# Shaping a nanobody against toxin RelG

The binder covers a largely helical patch near the N-terminus of toxin RelG, together with a connecting loop and part of a neighbouring strand. This surface mixes aliphatic side chains with a tyrosine, a glutamine and several basic residues.

Target sequence: MSYTVHILPRAQRQLAKLPAEVYPRVREALRALAEEPRPVGCRKLVGREGWRLRVGQYRVIYEIDDEQRLVTILDIGHRREVYRNSL

Starting nanobody (VHH): QVQLVESGGGLVQTGDSLRLSCAASGRTSSLQVMGWFRQAPGKERELVAAIIWRSGATYYADFAKGRFTISRDNAKNMLYLRMSSLKPEDTAVYYCAADSEVPLDYRPSDFAYWGQGTQVTVSS

The two are predicted to dock like this:
Amino acid sequence: MSYTVHILPRAQRQLAKLPAEVYPRVREALRALAEEPRPVGCRKLVGREGWRLRVGQYRVIYEIDDEQRLVTILDIGHRREVYRNSL
Amino acid sequence: QVQLVESGGGLVQTGDSLRLSCAASGRTSSLQVMGWFRQAPGKERELVAAIIWRSGATYYADFAKGRFTISRDNAKNMLYLRMSSLKPEDTAVYYCAADSEVPLDYRPSDFAYWGQGTQVTVSS
Repeated sequence: MSYTVHILPRAQRQLAKLPAEVYPRVREALRALAEEPRPVGCRKLVGREGWRLRVGQYRVIYEIDDEQRLVTILDIGHRREVYRNSL
Repeated sequence: QVQLVESGGGLVQTGDSLRLSCAASGRTSSLQVMGWFRQAPGKERELVAAIIWRSGATYYADFAKGRFTISRDNAKNMLYLRMSSLKPEDTAVYYCAADSEVPLDYRPSDFAYWGQGTQVTVSS
């Protein structure tokens, strides 16, 4: 049974601002989390709740609730910006 | 509080091209995505194409790739769909849709605002 992907307001604004050439890859990566929330290339964050997925120069910060089968997208951004804001 | 009005539908022949237009008015500053859906008789409404209003990023249904082009004019709040190489199976009512959030799956239920639809009929 697949997971529900929920995008928080901050990540929703970031998704809407993605460059046109980047948006398709990020969209597909988010959709793929519904079928596999821990894909190849994801990393568990150190010292905090959540996960990080690399999509080119962009990073997706998200949380997994296996009991509720829910993936929550917290942050989407360029690797420098996500590092600065998400740490 | 957003009104969408489609135009440009009609009767055309197989192989023809047609351009649909959608004028958005009202509180349009909150819109983040617009798109075209279509509904043939007895079928469910399906996505044709969508465009992220701010960035211009596009998404196309498989049947539309290579034949249809979505575009927008931000200054005029206009959405367009250029359809080429039309086939009888493209016959449907075409709807303009919009929402304040960018969805992942582009389902009809993800769009808050809808136009009245414009009929496109493609004859053999």

Residues are numbered sequentially along each chain, not by an antibody scheme. All structures and binding effects here are computed, not measured.

At the start, the binder's CDR2 lies against target Ala16, Lys17, Ala20, Tyr23 and Arg27. Its CDR3 runs from target Gln12 to a cluster formed by Val5, Ile7, Leu30 and Arg31. Each mutant alters the binder and is compared with the reference, meaning the best design up to that point.

## The Tyr23 and Gln12 contacts

The predicted verdict on Ala57→Met + Tyr106→Asp is strongly detrimental. In the reference, Ala57 of CDR2 rests on target Ala20 and Tyr23, while Tyr106 of CDR3 hydrogen-bonds to Tyr23 and lies against Arg27. The mutant cannot be placed reliably on the target. Added bulk at 57 or the missing ring at 106 could be responsible, and the starting design remains the reference.

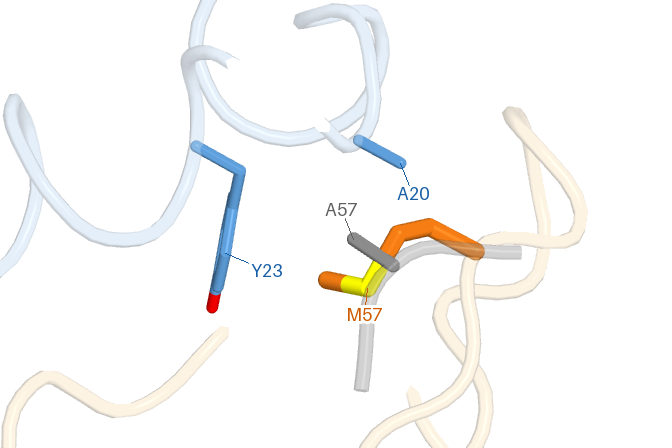
Ala57→Met beside target Ala20 and Tyr23, with the old side chain in gray, the new one in orange and target residues in blue. These views use one predicted model apiece and draw its polar contacts as dashes; a bond that most other predictions lack is treated as absent in the text.

Mutant Glu101→Lys, modelled against the target, shows a gain in affinity. This CDR3 position packs against target Gln12 both before and after the charge reversal, so the contacts do not explain the gain. Lys101 is carried forward. In this new reference, binder Arg54, which began close to the like-charged target Lys17, only grazes Ala16.

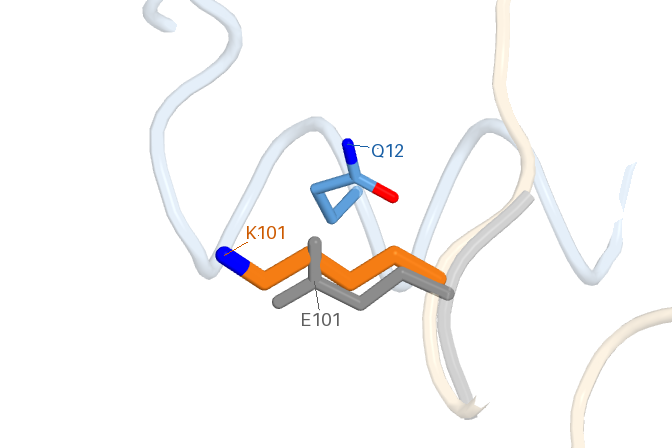
Glu101→Lys next to target Gln12.

## CDR2 and the loop around Ala20

With Arg54→Asn + Ala57→Ser, the modelled complex seems more loosely bound. Asn54 gives up the arginine's faint contact with target Ala16 and finds no consistent partner. Ser57 still sits on target Ala20 and Tyr23, but brings a hydroxyl to a mostly nonpolar spot. That may be costly, although the two mutations cannot be separated. Neither is kept.

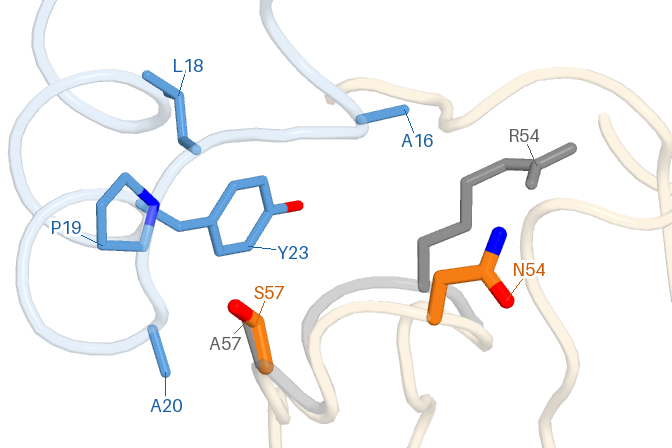
Arg54→Asn and Ala57→Ser near target Ala16, Leu18, Pro19, Ala20 and Tyr23.

Ser55→Pro + Tyr59→Phe is predicted to be highly detrimental. Binder Ser55 only skims target Ala16, Leu18 and Ala20, whereas proline presses against Lys17 and Leu18. Phe59 stays on target Arg27 as the tyrosine does. Proline may constrain the CDR2 turn unfavourably, or the tyrosine hydroxyl may matter, but the contacts do not settle it. The reference stands.

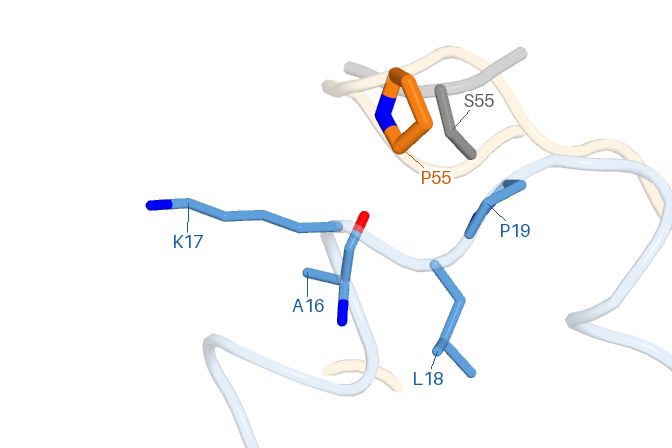
Ser55→Pro near target Ala16, Lys17, Leu18 and Pro19.

Mutant Gln32→Val + Ala57→Phe shows a computed loss in affinity. In CDR1, Gln32 packs on target Ala16, which the shorter valine hardly reaches. Phe57 keeps target Ala20 and Tyr23 and extends to Pro24, but binder Ile52 loses its contact with Ala16. The ring may gain its extra surface by lifting neighbouring residues away. The pair is discarded.

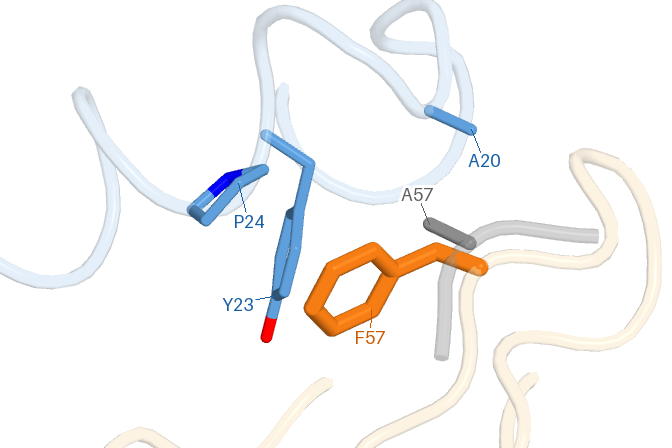
Ala57→Phe with target Ala20, Tyr23 and Pro24.

With Ile52→Phe, the complex is predicted to be far more loosely bound. Ile52 of CDR2 fits against target Ala16 and Tyr23, and phenylalanine leaves no dependable binding geometry. Both side chains are hydrophobic, so this single mutation suggests that size and shape matter here. Isoleucine stays.

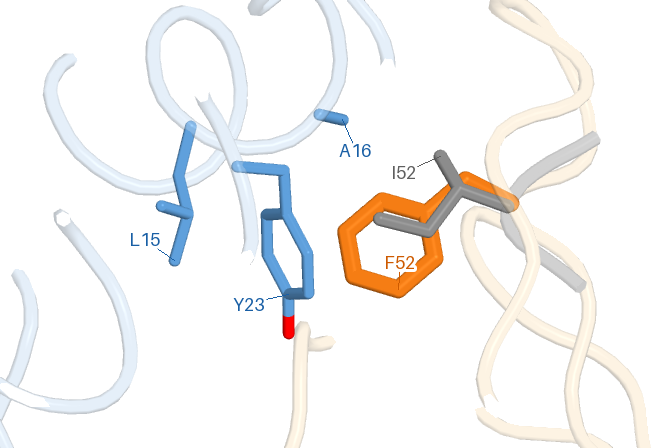
Ile52→Phe beside target Leu15, Ala16 and Tyr23.

## Hydrophobic contacts of CDR2 and CDR3

For Ile52→Tyr + Leu104→Met, the computed verdict is severely detrimental, and the placement of the binder becomes uncertain. In the reference, Leu104 of CDR3 nestles among target Val5, Ile7, Leu30 and Arg31, with a backbone hydrogen bond to Arg27. Methionine is a more flexible filler for that pocket, but another aromatic at 52, over target Ala16 and Tyr23, could account for the result by itself. Neither mutation is retained.

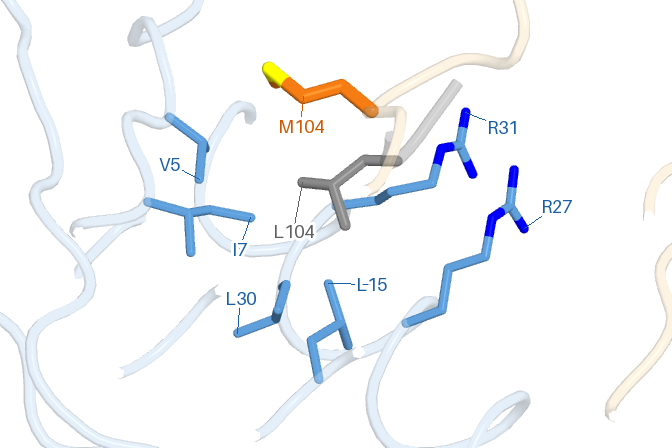
Leu104→Met, laid onto the earlier design's pose, among target Val5, Ile7, Leu15, Arg27, Leu30 and Arg31.

Mutant Ala57→Leu shows a large loss in predicted affinity. The model no longer settles on a binding arrangement, and here position 57 is the only change. The likely reading is that a methyl group fits against target Ala20 and Tyr23 where a longer, branched side chain does not. Alanine stays.

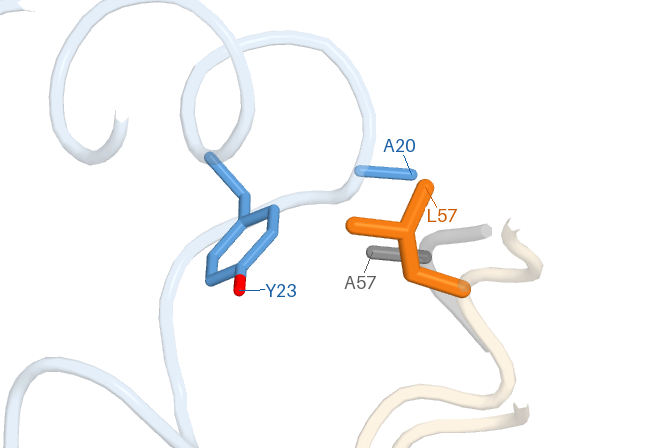
Ala57→Leu against target Ala20 and Tyr23.

With Ser55→Trp + Val102→Leu, the modelled complex seems much more loosely bound. Leu102 in CDR3 preserves valine's backbone hydrogen bond to target Gln12 and its packing on Leu15, Ala16 and Tyr23. Trp55 turns serine's glancing contacts into packing on target Ala16, Leu18, Ala20 and Tyr23, and binder Leu104 gains contact with Arg27. However, binder Ile52 comes off Ala16, and Ala57 comes off both Ala20 and Tyr23. The indole may be wedging CDR2 away from the surface. The reference is unchanged.

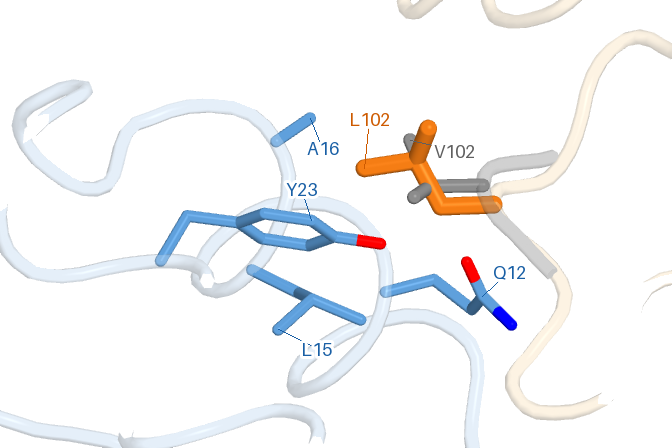
Val102→Leu with target Gln12, Leu15, Ala16 and Tyr23.

The predicted effect of Tyr59→Asn + Lys101→Gln is inconsequential. Asn59 keeps only a trace of the tyrosine's contact with target Arg27, while binder Leu104 picks up packing there. Gln101 lies on target Gln12 just as lysine does. Unless the mutations offset each other, neither the ring at 59 nor the positive charge at 101 seems essential. The reference keeps Tyr59 and Lys101.

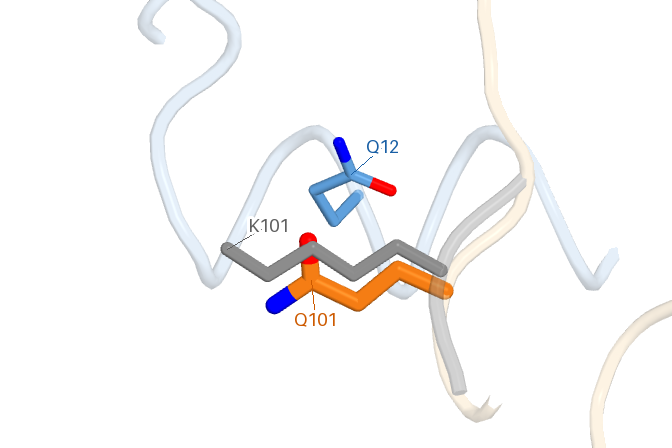
Lys101→Gln next to target Gln12.

Mutant Ala57→Gln + Leu104→Trp shows a steep loss in computed affinity and has no trustworthy pose. Glutamine puts a long polar group where alanine meets target Ala20 and Tyr23. Tryptophan brings a double ring to the pocket that leucine fills beside target Val5, Ile7, Leu30 and Arg31. Either could overcrowd its site, and both are dropped.

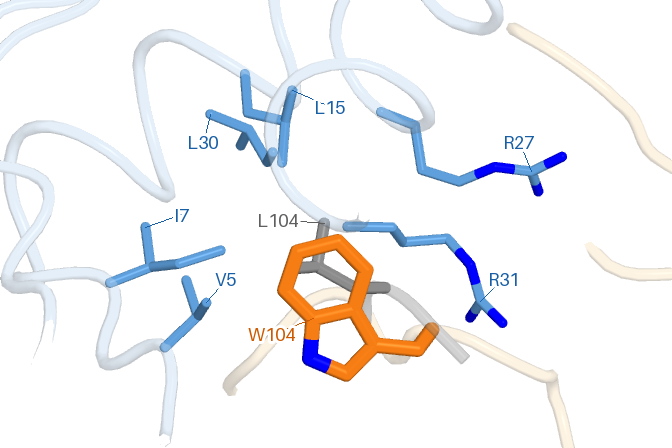
Leu104→Trp among target Val5, Ile7, Leu15, Arg27, Leu30 and Arg31.

## Around Tyr23 and Arg27

With Ile52→Phe + Ala57→Met, the complex is expected to be far more loosely bound. This time a pose does emerge: Phe52 touches target Ala16 and Tyr23, and Met57 touches Ala20 and Tyr23, matching the residues they replace. Binder Val102, though, loses Tyr23. Extra bulk around that ring may push CDR3 aside, so keeping the same partners need not mean keeping the fit. The reference holds.

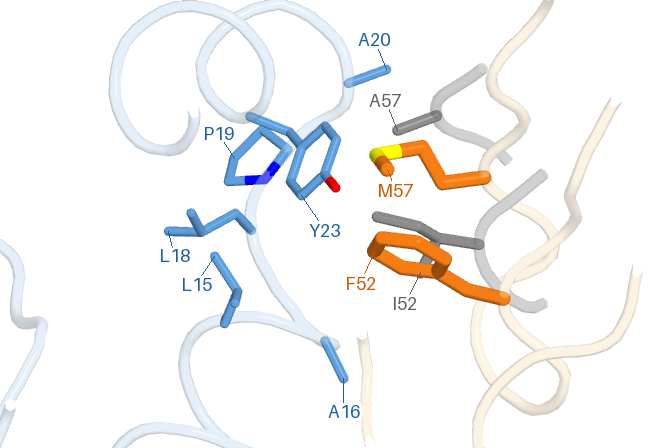
Ile52→Phe and Ala57→Met near target Leu15, Ala16, Leu18, Pro19, Ala20 and Tyr23.

The modelled verdict on Lys101→Arg + Tyr106→Arg is strongly detrimental. Arg101 retains little of lysine's packing on target Gln12. Arg106 keeps the hydrogen bond to target Tyr23 and the contact with Arg27, but now places one positive charge close to another. Binder Tyr59 also loses Arg27. Repulsion is a plausible contributor, though it is not tested alone. Neither arginine is kept.

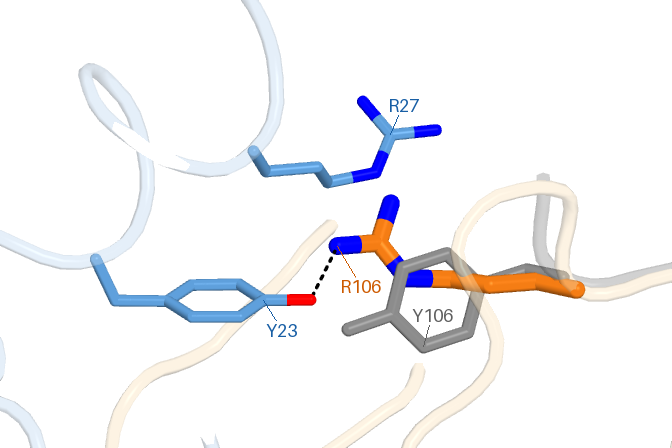
Tyr106→Arg beside target Tyr23 and Arg27.

Mutant Arg54→Ile + Val102→Ile shows a predicted gain in affinity. Ile54 brushes target Ala16 as lightly as arginine does. Ile102 keeps the backbone hydrogen bond to target Gln12 and the packing on Leu15, Ala16 and Tyr23. With the partners unchanged, the cause is open: isoleucine may fill the space at 102 better while preserving valine's β-branch, or removing a charge near target Lys17 may help. Both mutations enter the reference.

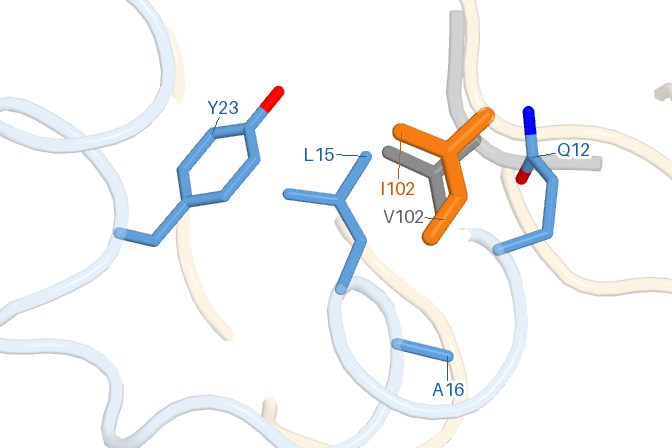
Val102→Ile with target Gln12, Leu15, Ala16 and Tyr23.

## From the Val5–Ile7 pocket to the Ala16 surface

With Leu104→Phe, the modelled complex seems far more loosely bound. Phenylalanine retains the backbone hydrogen bond to target Arg27 and the packing on Val5, Leu30 and Arg31, but loses Ile7. Since nothing else is mutated, the pocket appears to suit a branched aliphatic group better than a flat ring. Leucine remains in the reference.

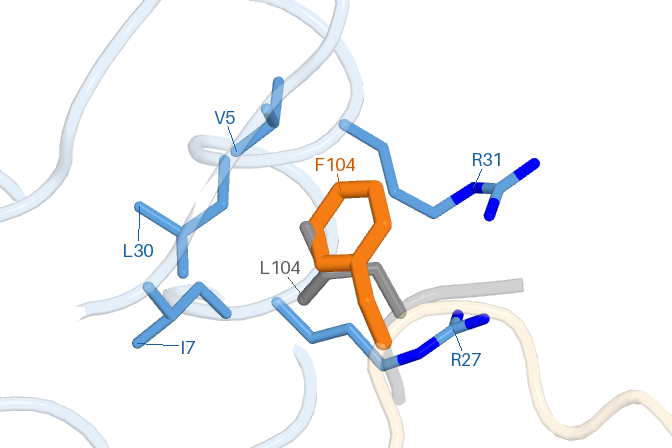
Leu104→Phe among target Val5, Ile7, Arg27, Leu30 and Arg31.

Ala57→Lys + Tyr106→Asp is computed to be highly detrimental, with no reliable placement on the target. Lysine brings length and charge to alanine's spot on target Ala20 and Tyr23. Aspartate might seem a natural partner for target Arg27, but it is probably too short to replace the tyrosine's hydrogen bond to Tyr23. Both Asp106 mutants also enlarge position 57, so its own effect is unknown. The pair is set aside.

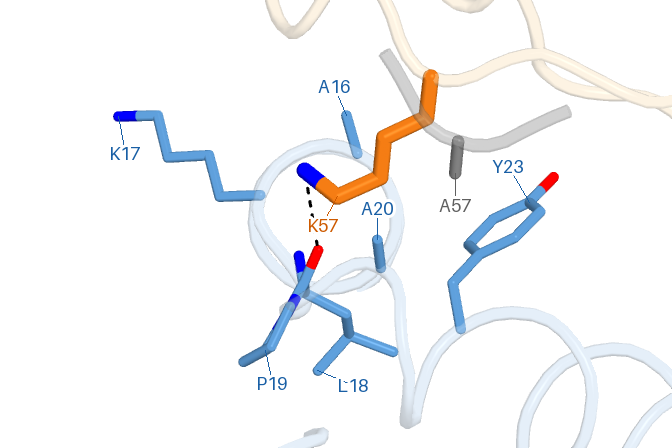
Ala57→Lys near target Ala16, Lys17, Leu18, Pro19, Ala20 and Tyr23.

Mutant Gly56→Ser + Ile102→Pro shows a large predicted loss in affinity, and its pose is unresolved. Gly56 of CDR2 only just meets target Ala20, but glycine can adopt turn conformations that serine disfavours. Proline lacks an amide hydrogen and restricts the backbone where Ile102 hydrogen-bonds to target Gln12 and covers Leu15, Ala16 and Tyr23. Either mutation could distort its loop, and the reference is retained.

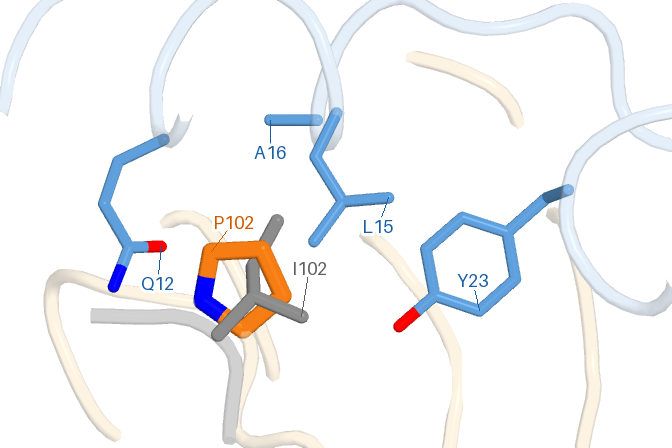
Ile102→Pro with target Gln12, Leu15, Ala16 and Tyr23.

With Gln32→Asn + Leu104→Ile, the modelled complex seems more tightly bound. Position 32 only grazes target Ala16, before and after. Ile104 keeps leucine's packing on target Val5, Ile7, Leu30 and Arg31, and its backbone hydrogen bond to Arg27. Meanwhile, binder Asp105 loses its salt bridge to target Arg31, and Tyr106 stops packing on Arg27. Isoleucine may fit the pocket better, but the contacts do not explain the gain, and neither mutation is tested alone. Both are kept.

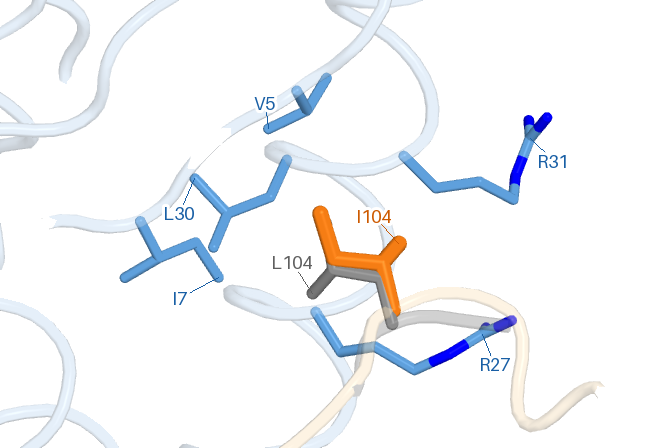
Leu104→Ile among target Val5, Ile7, Arg27, Leu30 and Arg31.

## The resulting design

The best design overall carries Gln32→Asn + Arg54→Ile + Glu101→Lys + Val102→Ile + Leu104→Ile. It is predicted to bind far better than the starting nanobody, and its interface is modelled with confidence.

Final sequence: QVQLVESGGGLVQTGDSLRLSCAASGRTSSLNVMGWFRQAPGKERELVAAIIWISGATYYADFAKGRFTISRDNAKNMLYLRMSSLKPEDTAVYYCAADSKIPIDYRPSDFAYWGQGTQVTVSS

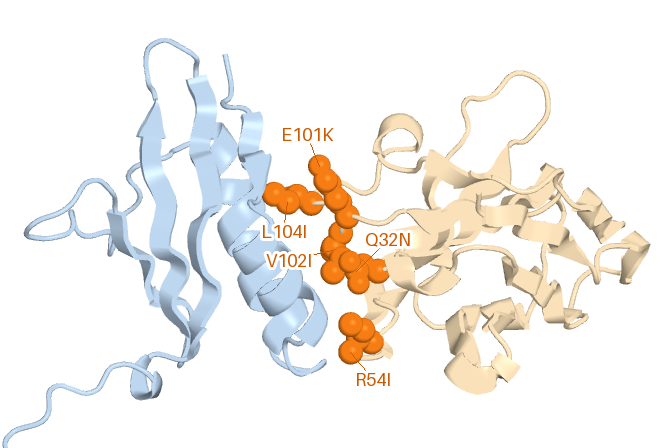
The whole final complex, with the target in pale blue, the binder in pale orange and side chains that differ from the start as orange spheres.

## What RelG asks of a binder

The predictions favor compact aliphatic side chains at the core of the interface. In CDR3, Ile104 fills the pocket of target Val5, Ile7, Leu30 and Arg31, while Ile102 covers Leu15 and Ala16. Their backbone hydrogen bonds, to target Arg27 and Gln12 respectively, persist from start to finish. In CDR2, the favored residues are Ile52 against target Ala16 and Tyr23, and Ala57 against Ala20 and Tyr23; no mutant that replaces either does as well.

Around this core, the final design uses Tyr106 to hydrogen-bond to target Tyr23, and Tyr59 to pack on and hydrogen-bond to Arg27, although 59 appears to tolerate change. At binder position 101, lysine is favored over glutamate, and neutral glutamine may also serve. The salt bridge from binder Asp105 appears dispensable.

The clearest things to avoid, each shown by a single mutation, are phenylalanine at 52 or 104 and leucine at 57. Paired mutations also warn against other large residues at those sites, proline at 55 or 102, tryptophan at 55, and a charge at 106. On this surface, the predictions favor a close fit of small and branched side chains over added bulk.